# Reshaping a minibinder for a Soboliphyme baturini peptidase M14 domain-containing protein

Target sequence: MNRNFPCRFPQFCGGPLQPEVDAVIRWSRSVPFVLSANFHGGSTVANYPFDDTSTGIAQLQPTPDDALFRKLAHTYARAHKDMWISGYRCDVYPNGDMFYNGIVNGASWYTLSGGLQDWSYLNTNDFHLTIEMNCFKYPYASMLHRYWNEHKYSLLLFLDQVKI

Starting binder: MYVMLIFEFEDDDPPPPPEVYVEDEDGGRSIRITVYKNEGRRRVFIFISSDDDDIDDLEPLLARAFSLVLALLS

Backbone model:
Amino acid sequence: MNRNFPCRFPQFCGGPLQPEVDAVIRWSRSVPFVLSANFHGGSTVANYPFDDTSTGIAQLQPTPDDALFRKLAHTYARAHKDMWISGYRCDVYPNGDMFYNGIVNGASWYTLSGGLQDWSYLNTNDFHLTIEMNCFKYPYASMLHRYWNEHKYSLLLFLDQVKI
Amino acid sequence: MYVMLIFEFEDDDPPPPPEVYVEDEDGGRSIRITVYKNEGRRRVFIFISSDDDDIDDLEPLLARAFSLVLALLS
């Protein structure tokens, strides 16, 4: 879990930068990224900022650009075979996640401080989403062609939003 | 246009590669792939640059990027 980026509530994040976090910060300052995403397993949903709360208790935390983030997340989720379908994800006991229309505000799901998508919003002009690709929490690289086949249209349509 | 995609994969114990990147340039388009290994995980950064934001031009670019990542991590 990436708790190393600077964030809105320093009591929950920070510390000495890990090399890859430092690299992302340097890259984001030298290259004008406009859209980006990071990909994880363990569920199926398009997650949008903010991820953190001032209290550490989960509750909805929209950015000032909430309508745009919901549009981006919906664009991703709707192009996926079944991410857009509301309902429980993955039969993972005891915690079945439930999402509506395949998108979620990160802080309303569970809090995470020091994450990349919050940092990107606060410090760059880059609109960053966190995508939960499938139910395999720890995906292997050997599964990459499956992920491409399942997510390629979501990726293409998400990236096509750069035109706005 | 500049896009960054980041994947995190479980490290299933191949020898750690050095930090490796591949560039593929064709008429104002480029792909750069960088791999970091940290704490039993690999992060793969895919950087895409394109003068053209037409979706039909992006599909073969992305497909090639994924093929290069698969070859790199195999």
């Amino acid at each position: 879990m990436n708790r190393n980026f600077p964030c809105r509530f320093p009591q929950f994040c920070g510390g000495p930068l890990q090399p890859e976090v430092d690299a992302v910060i340097r890259w984001s300052r030298s290259v004008p990224f406009v859209l980006s995403a990071n990909f994880h397993g363990g569920s199926t949903v398009a997650n949008y900022p903010f991820d953190d709360t001032s209290t550490g208790i989960a509750q909805l935390q929209p950015t000032p650009d909430d309508a745009l983030f919901r549009k981006l997340a919906h664009t991703y989720a709707r192009a996926h075979k079944d991410m857009w379908i509301s309902g429980y994800r993955c039969d993972v006991y005891p915690n079945g996640d439930m999402f509506y229309n395949g998108i979620v505000n990160g802080a309303s799901w569970y809090t995470l401080s020091g994450g990349l998508q919050d940092w990107s919003y606060l410090n760059t002009n880059d609109f960053h989403l966190t995508i939960e690709m499938n139910c395999f929490k720890y995906p292997y690289a050997s599964m990459l062609h499956r992920y491409w086949n399942e997510h390629k249209y979501s990726l293409l349509l998400f990236l096509d939003q750069v035109k706005i | 246009m500049y896009v960054m995609l980041i994947f995190e994969f479980e490290d299933d114990d191949p020898p750690p590669p050095p930090e490796v990147y591949v560039e593929d340039e064709d008429g104002g388009r480029s792909i750069r792939i960088t791999v970091y290994k940290n704490e039993g995980r690999r992060r793969v950064f895919i950087f895409i640059s394109s003068d053209d934001d037409d979706i039909d031009d992006l599909e073969p670019l992305l497909a090639r990027a994924f093929s290069l990542v698969l070859a790199l991590l195999s």

The binder's first strand pairs with the target's backbone around V34 to F39 and continues to the target's Y138 to A141 loop. On one side, the binder's helix covers a hydrophobic surface formed by target L144, W148, L155, L156 and L159. On the other, its fourth strand faces target E20, V24, W27 and F33.

All complexes here are models, and all outcomes are predictions drawn from them, not measurements. Each candidate is compared with the baseline, the best design so far.

## R41Q and A63P

What follows from glutamine in the binder's fourth strand and proline in its helix?

Result: The predicted effect is negative. Binder R41 and A63 originally touch target Y138 and W148 respectively, but the candidate cannot be placed reliably. Proline may disrupt the helix, though neither swap is tested alone.

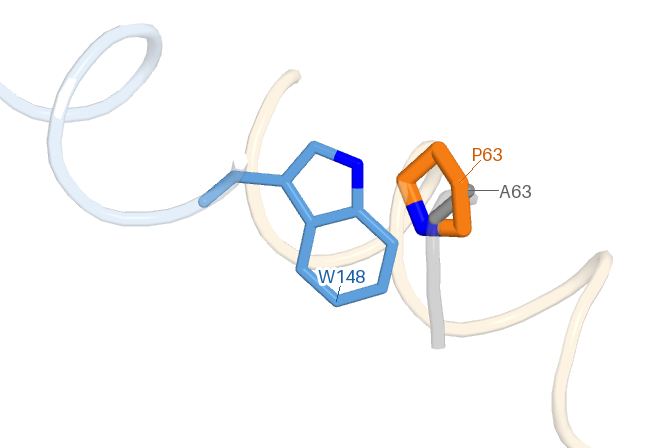
A63P beside target W148, with the old side chain gray, the new one orange and the target blue. Throughout, dashed lines are the polar contacts of just the one model drawn; the description keeps to bonds found in a majority of the models.

## E10H

How does histidine compare with glutamate in the binder's first strand?

Result: The predicted effect is positive, and E10H enters the baseline. Both residues lie against target Y138 and Y140 and make a backbone hydrogen bond to P139. Contacts alone do not explain the gain, but a ring may suit the two tyrosines better than a carboxylate.

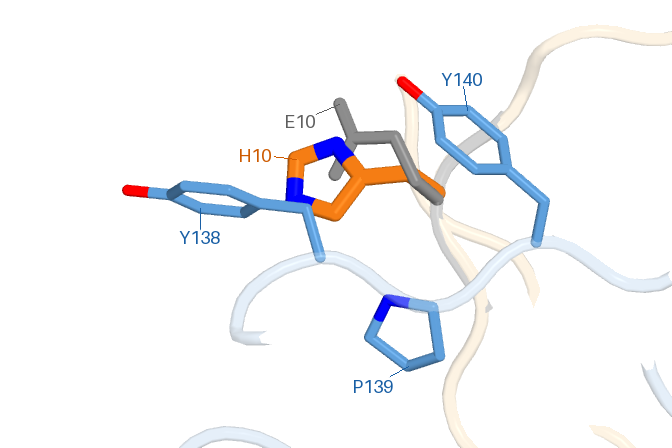
E10H with target Y138, P139 and Y140.

## Y2W, F9H and F66L

What if three binder aromatics change together?

Result: The predicted effect is strongly negative. In the baseline, Y2 meets target V31 to F33, F9 meets target P139 to A141, and F66 meets target L144, W148 and L155. No dependable arrangement emerges afterward, perhaps because three separate patches are disturbed.

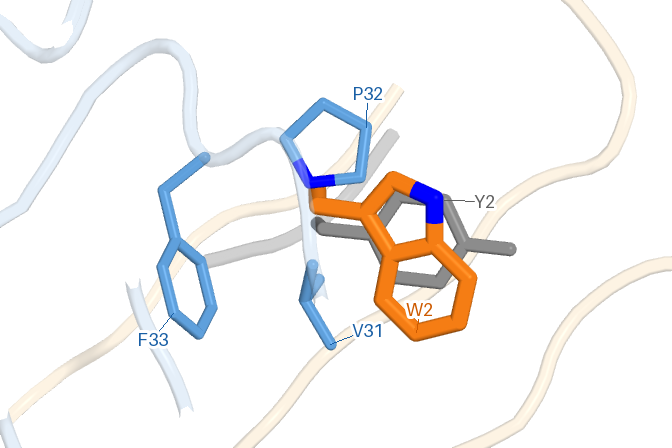
Y2W with target V31, P32 and F33.

## F9M and L62M

How does methionine fare in both the first strand and the helix?

Result: The prediction is negative. Binder residue 9 gives up target P139 and Y140, keeps A141 and gains L144, while M62 retains leucine's partners. Reduced loop coverage or added flexibility could be responsible.

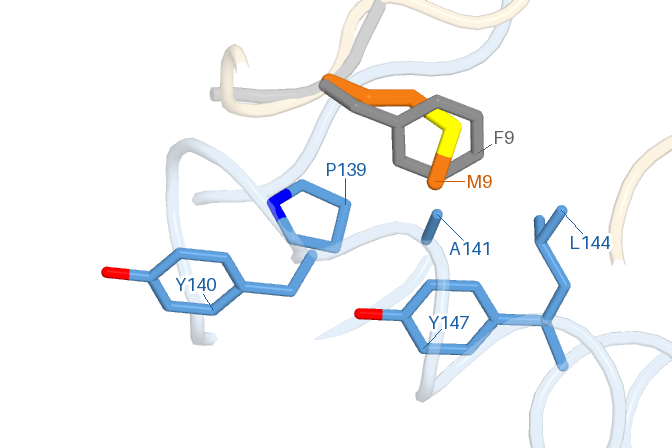
F9M with target P139, Y140, A141, L144 and Y147.

## I6A and F45L

What comes of smaller side chains on the first and fourth strands?

Result: Together they have a negative predicted effect. Binder A6 preserves the backbone hydrogen bonds but loses target M1, and binder L45 keeps target V24 but loses W27. Side-chain packing seems to matter even with strand pairing intact.

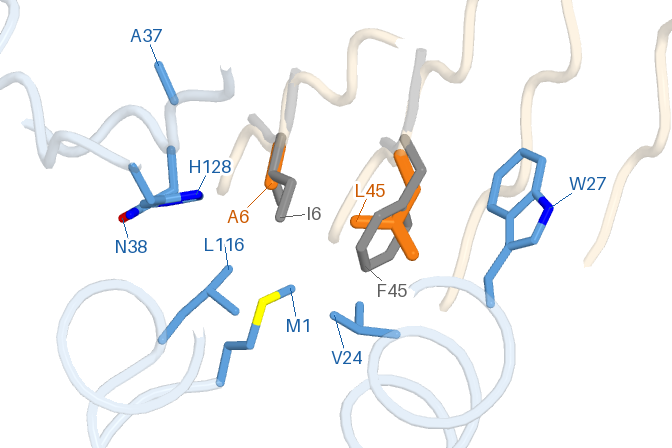
I6A and F45L amid target residues including M1, V24, W27 and N38.

## L62V

Does removing one carbon from a helix side chain matter?

Result: It does, and the predicted effect is negative. Binder L62 spans target W148, L156 and L159, whereas valine reaches only W148. It is probably too short to bridge this surface.

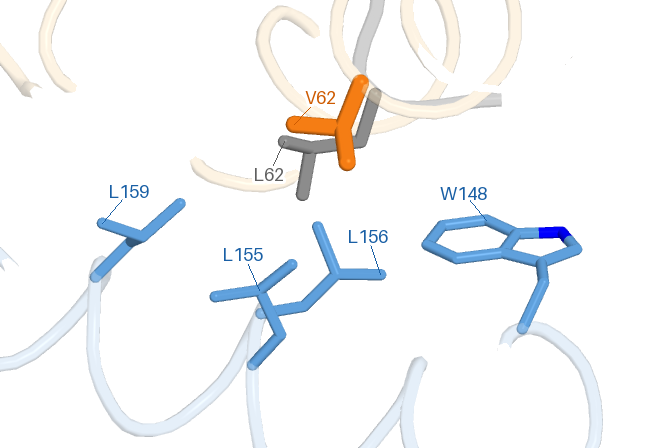
L62V with target W148, L155, L156 and L159.

## M1E and L70V

What happens with a swap near each end of the binder?

Result: The predicted effect is strongly negative. Binder residue 1 still touches target V162, and residue 70 still touches target L144, so the contacts leave the drop unexplained. Placing a charge against hydrophobic V162 is one possible cost.

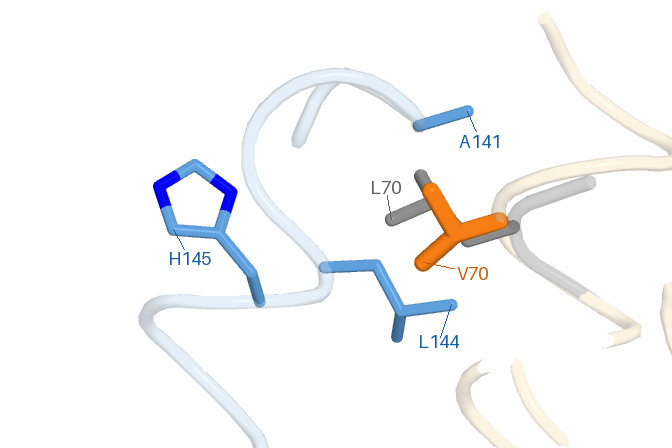
L70V with target A141, L144 and H145.

## L5M

How does methionine compare with leucine midway along the first strand?

Result: This swap comes out negative in the prediction. Either side chain rests against target F39 and L155. With the partners unchanged, leucine's branched, less flexible shape may simply fit better.

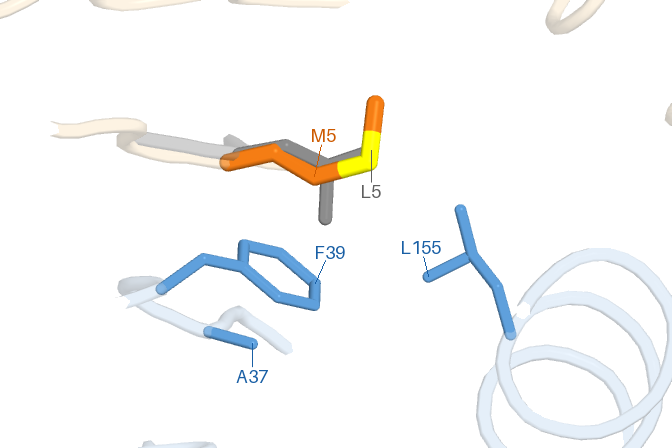
L5M with target A37, F39 and L155.

## H10L and F47Y

What do leucine in the first strand and tyrosine in the fourth bring?

Result: Their predicted effect is negative. Binder L10 keeps histidine's loop contacts, while Y47 holds target F33 but loses W27. Either that loss or the missing histidine ring could matter.

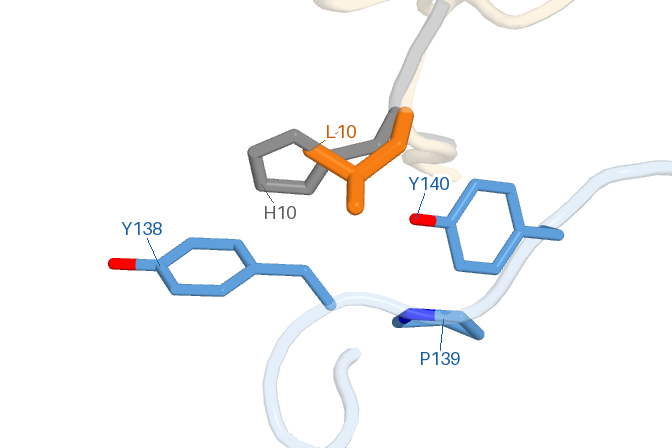
H10L with target Y138, P139 and Y140.

## F9L and F47E

What if two strand phenylalanines become leucine and glutamate?

Result: The predicted effect is positive, and both swaps join the baseline. Binder L9 trades target Y140 for L144. Binder E47 keeps target W27 and F33, adds V31 and hydrogen-bonds to W27. Glutamate can pack with its carbons while its tip accepts the indole NH, which may contribute to the joint gain.

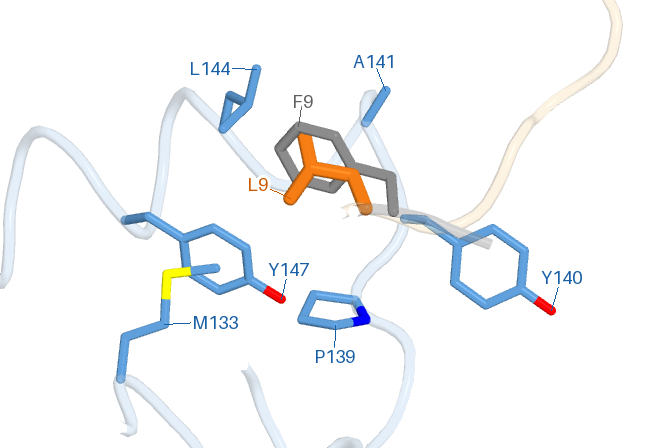
F9L amid target residues including P139, Y140, A141 and L144.

## V3D and L5K

How does the first strand respond to two new charges?

Result: The prediction is strongly negative. Binder V3 ordinarily meets target L35 and L159, and binder L5 meets target F39 and L155. The candidate finds no convincing placement, plausibly because burying charges there strips away their water without supplying polar partners.

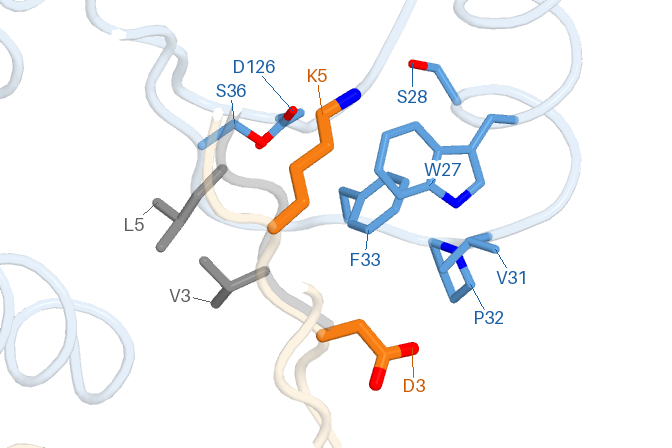
L5K and V3D laid onto the earlier design's pose, with target residues including W27, F33 and S36.

## F66Y

What does one added hydroxyl on the helix do?

Result: Its predicted effect is positive, so F66Y is carried forward. In this baseline, binder F66 touches only target W148, while tyrosine also reaches L144 and H145. Broader coverage of the target helix probably explains the gain.

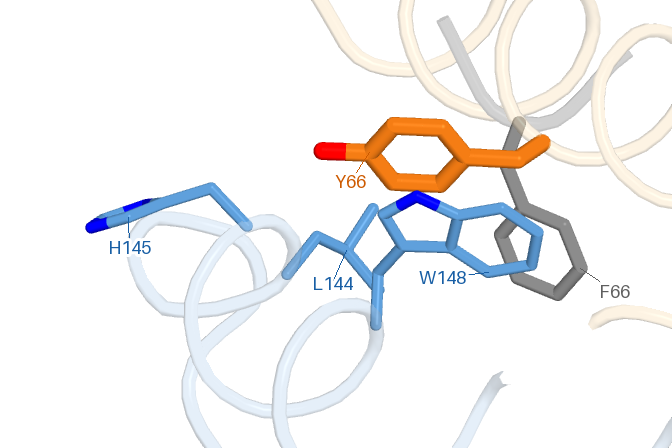
F66Y with target L144, H145 and W148.

## E8K, R43K and E47D

What if one charge reverses and two others change shape?

Result: The predicted effect is strongly negative. Beforehand, binder E8 only grazes target F39, H40 and P139, binder R43 forms a salt bridge with target E20, and binder E47 bonds to target W27. The new complex is too uncertain to interpret, although the shorter K43 and D47 might miss their partners.

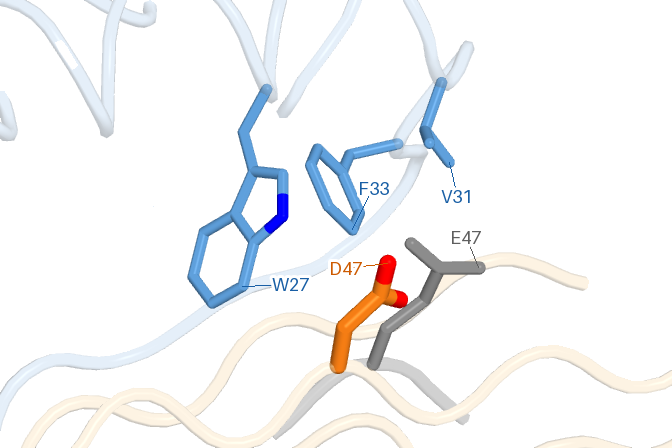
E47D with target W27, V31 and F33.

## R42V and I55R

What about removing an arginine from the fourth strand and adding one to a loop?

Result: The pair is positive in the prediction and enters the baseline. Binder residue 42 has no lasting target contact either way. Binder I55 lies against target L156 and D160, whereas R55 merely brushes K163. These contacts do not explain the gain, though elsewhere binder E8 regains a backbone hydrogen bond to target F39.

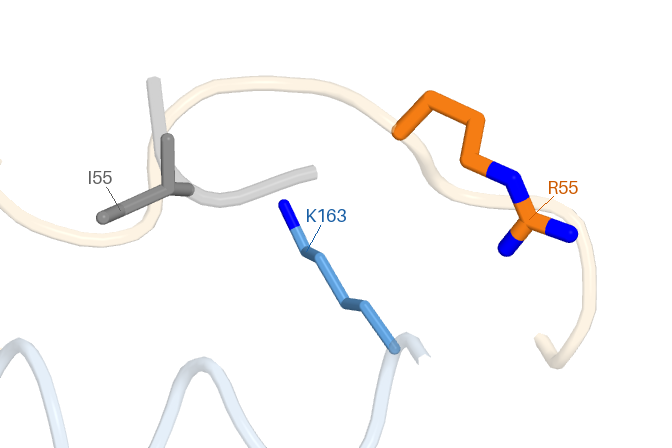
I55R near target K163, with the old binder laid onto the new pose.

## E8D, P18S and A63D

How do two aspartates and a second-strand serine fare?

Result: The predicted effect is positive, and all three are kept. Binder D8 preserves the contacts with target F39 and H40, and position 18 still has no steady partner. Where A63 skims target W148, D63 forms a salt bridge with target K152, as binder E59 now does too. That charge pairing is a plausible but unisolated cause.

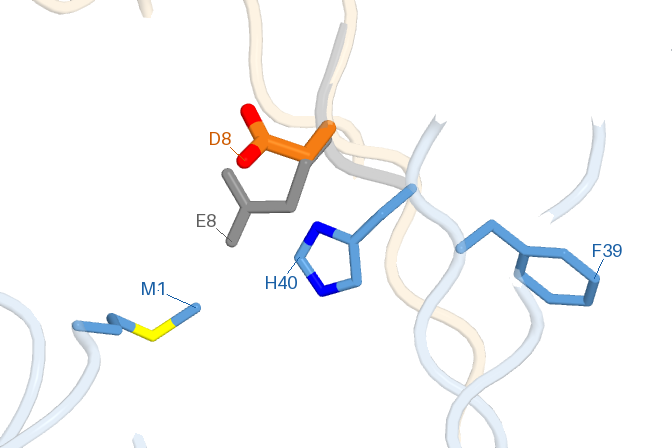
E8D with target M1, F39 and H40.

## V3F and L70M

What comes of longer hydrophobic side chains in the first strand and helix?

Result: The predicted effect is roughly neutral, and the baseline stands. Binder F3 adds target V34 and V162 to L35 and L159, and M70 closes on target L144. Binder Y66 loses L144, however, so gains and losses may cancel.

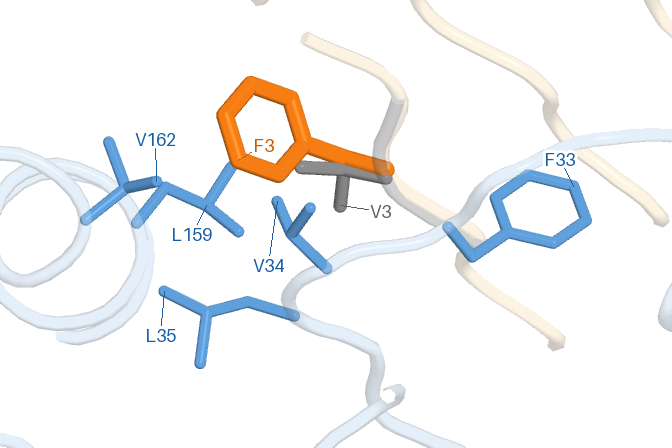
V3F with target F33, V34, L35, L159 and V162.

## L62Y

How does tyrosine compare with leucine at this helix position?

Result: The predicted effect is negative. Binder Y62 gains a hydrogen bond to target W148 and contact with K152, but loses L159. Valine loses L159 too, suggesting that this contact matters.

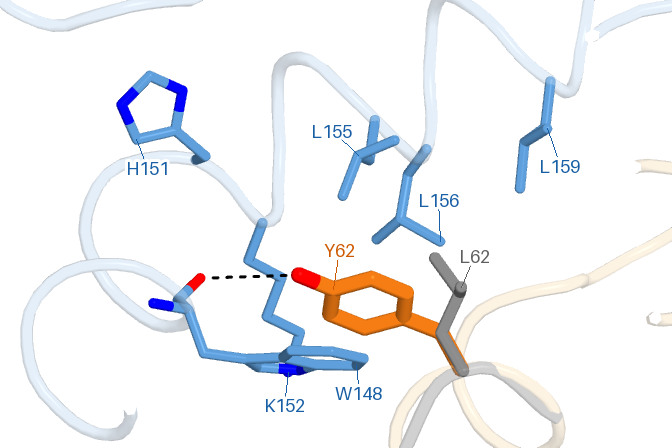
L62Y amid target residues including W148, K152 and L159.

## The final design and what the target favors

Best design: MYVMLIFDLHDDDPPPPSEVYVEDEDGGRSIRITVYKNEGRVRVFIEISSDDDDRDDLEPLLDRAYSLVLALLS

It carries E8D, F9L, E10H, P18S, R42V, F47E, I55R, A63D and F66Y. Their combined predicted effect relative to the start is strongly positive, and the interface is modelled with confidence.

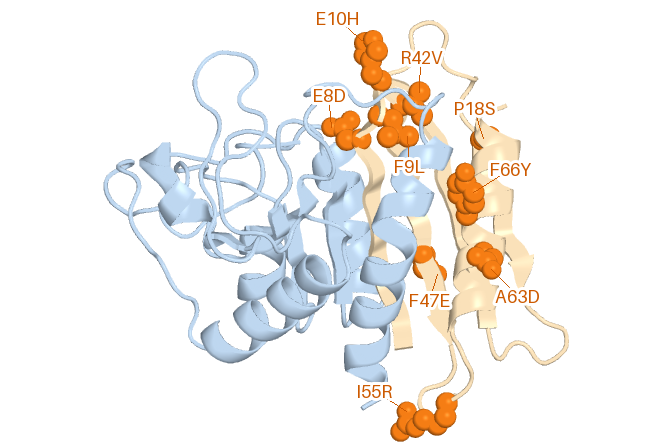
The final complex, with the target pale blue, the binder pale orange and the changed side chains as orange spheres.

The predictions favor a binder whose first strand pairs with the target's backbone and offers hydrophobic side chains at positions 1, 3 and 5, with leucine preferred at 5. At the target's Y138 to A141 loop, they favor histidine at binder position 10 and accept leucine at 9.

On the binder's helix, they favor leucine at 62 to span target W148 and L159, and tyrosine at 66. The best model also pairs binder E59 and D63 with target K152, binder R43 with target E20, and binder E47 with target W27, although none of these pairings is tested alone.

The predictions argue against charges at binder positions 1, 3 and 5, proline in the helix, and trimming I6 and F45, all on the evidence of combined swaps. Single swaps caution against methionine at 5 and valine or tyrosine at 62, where shape appears to count as much as hydrophobicity.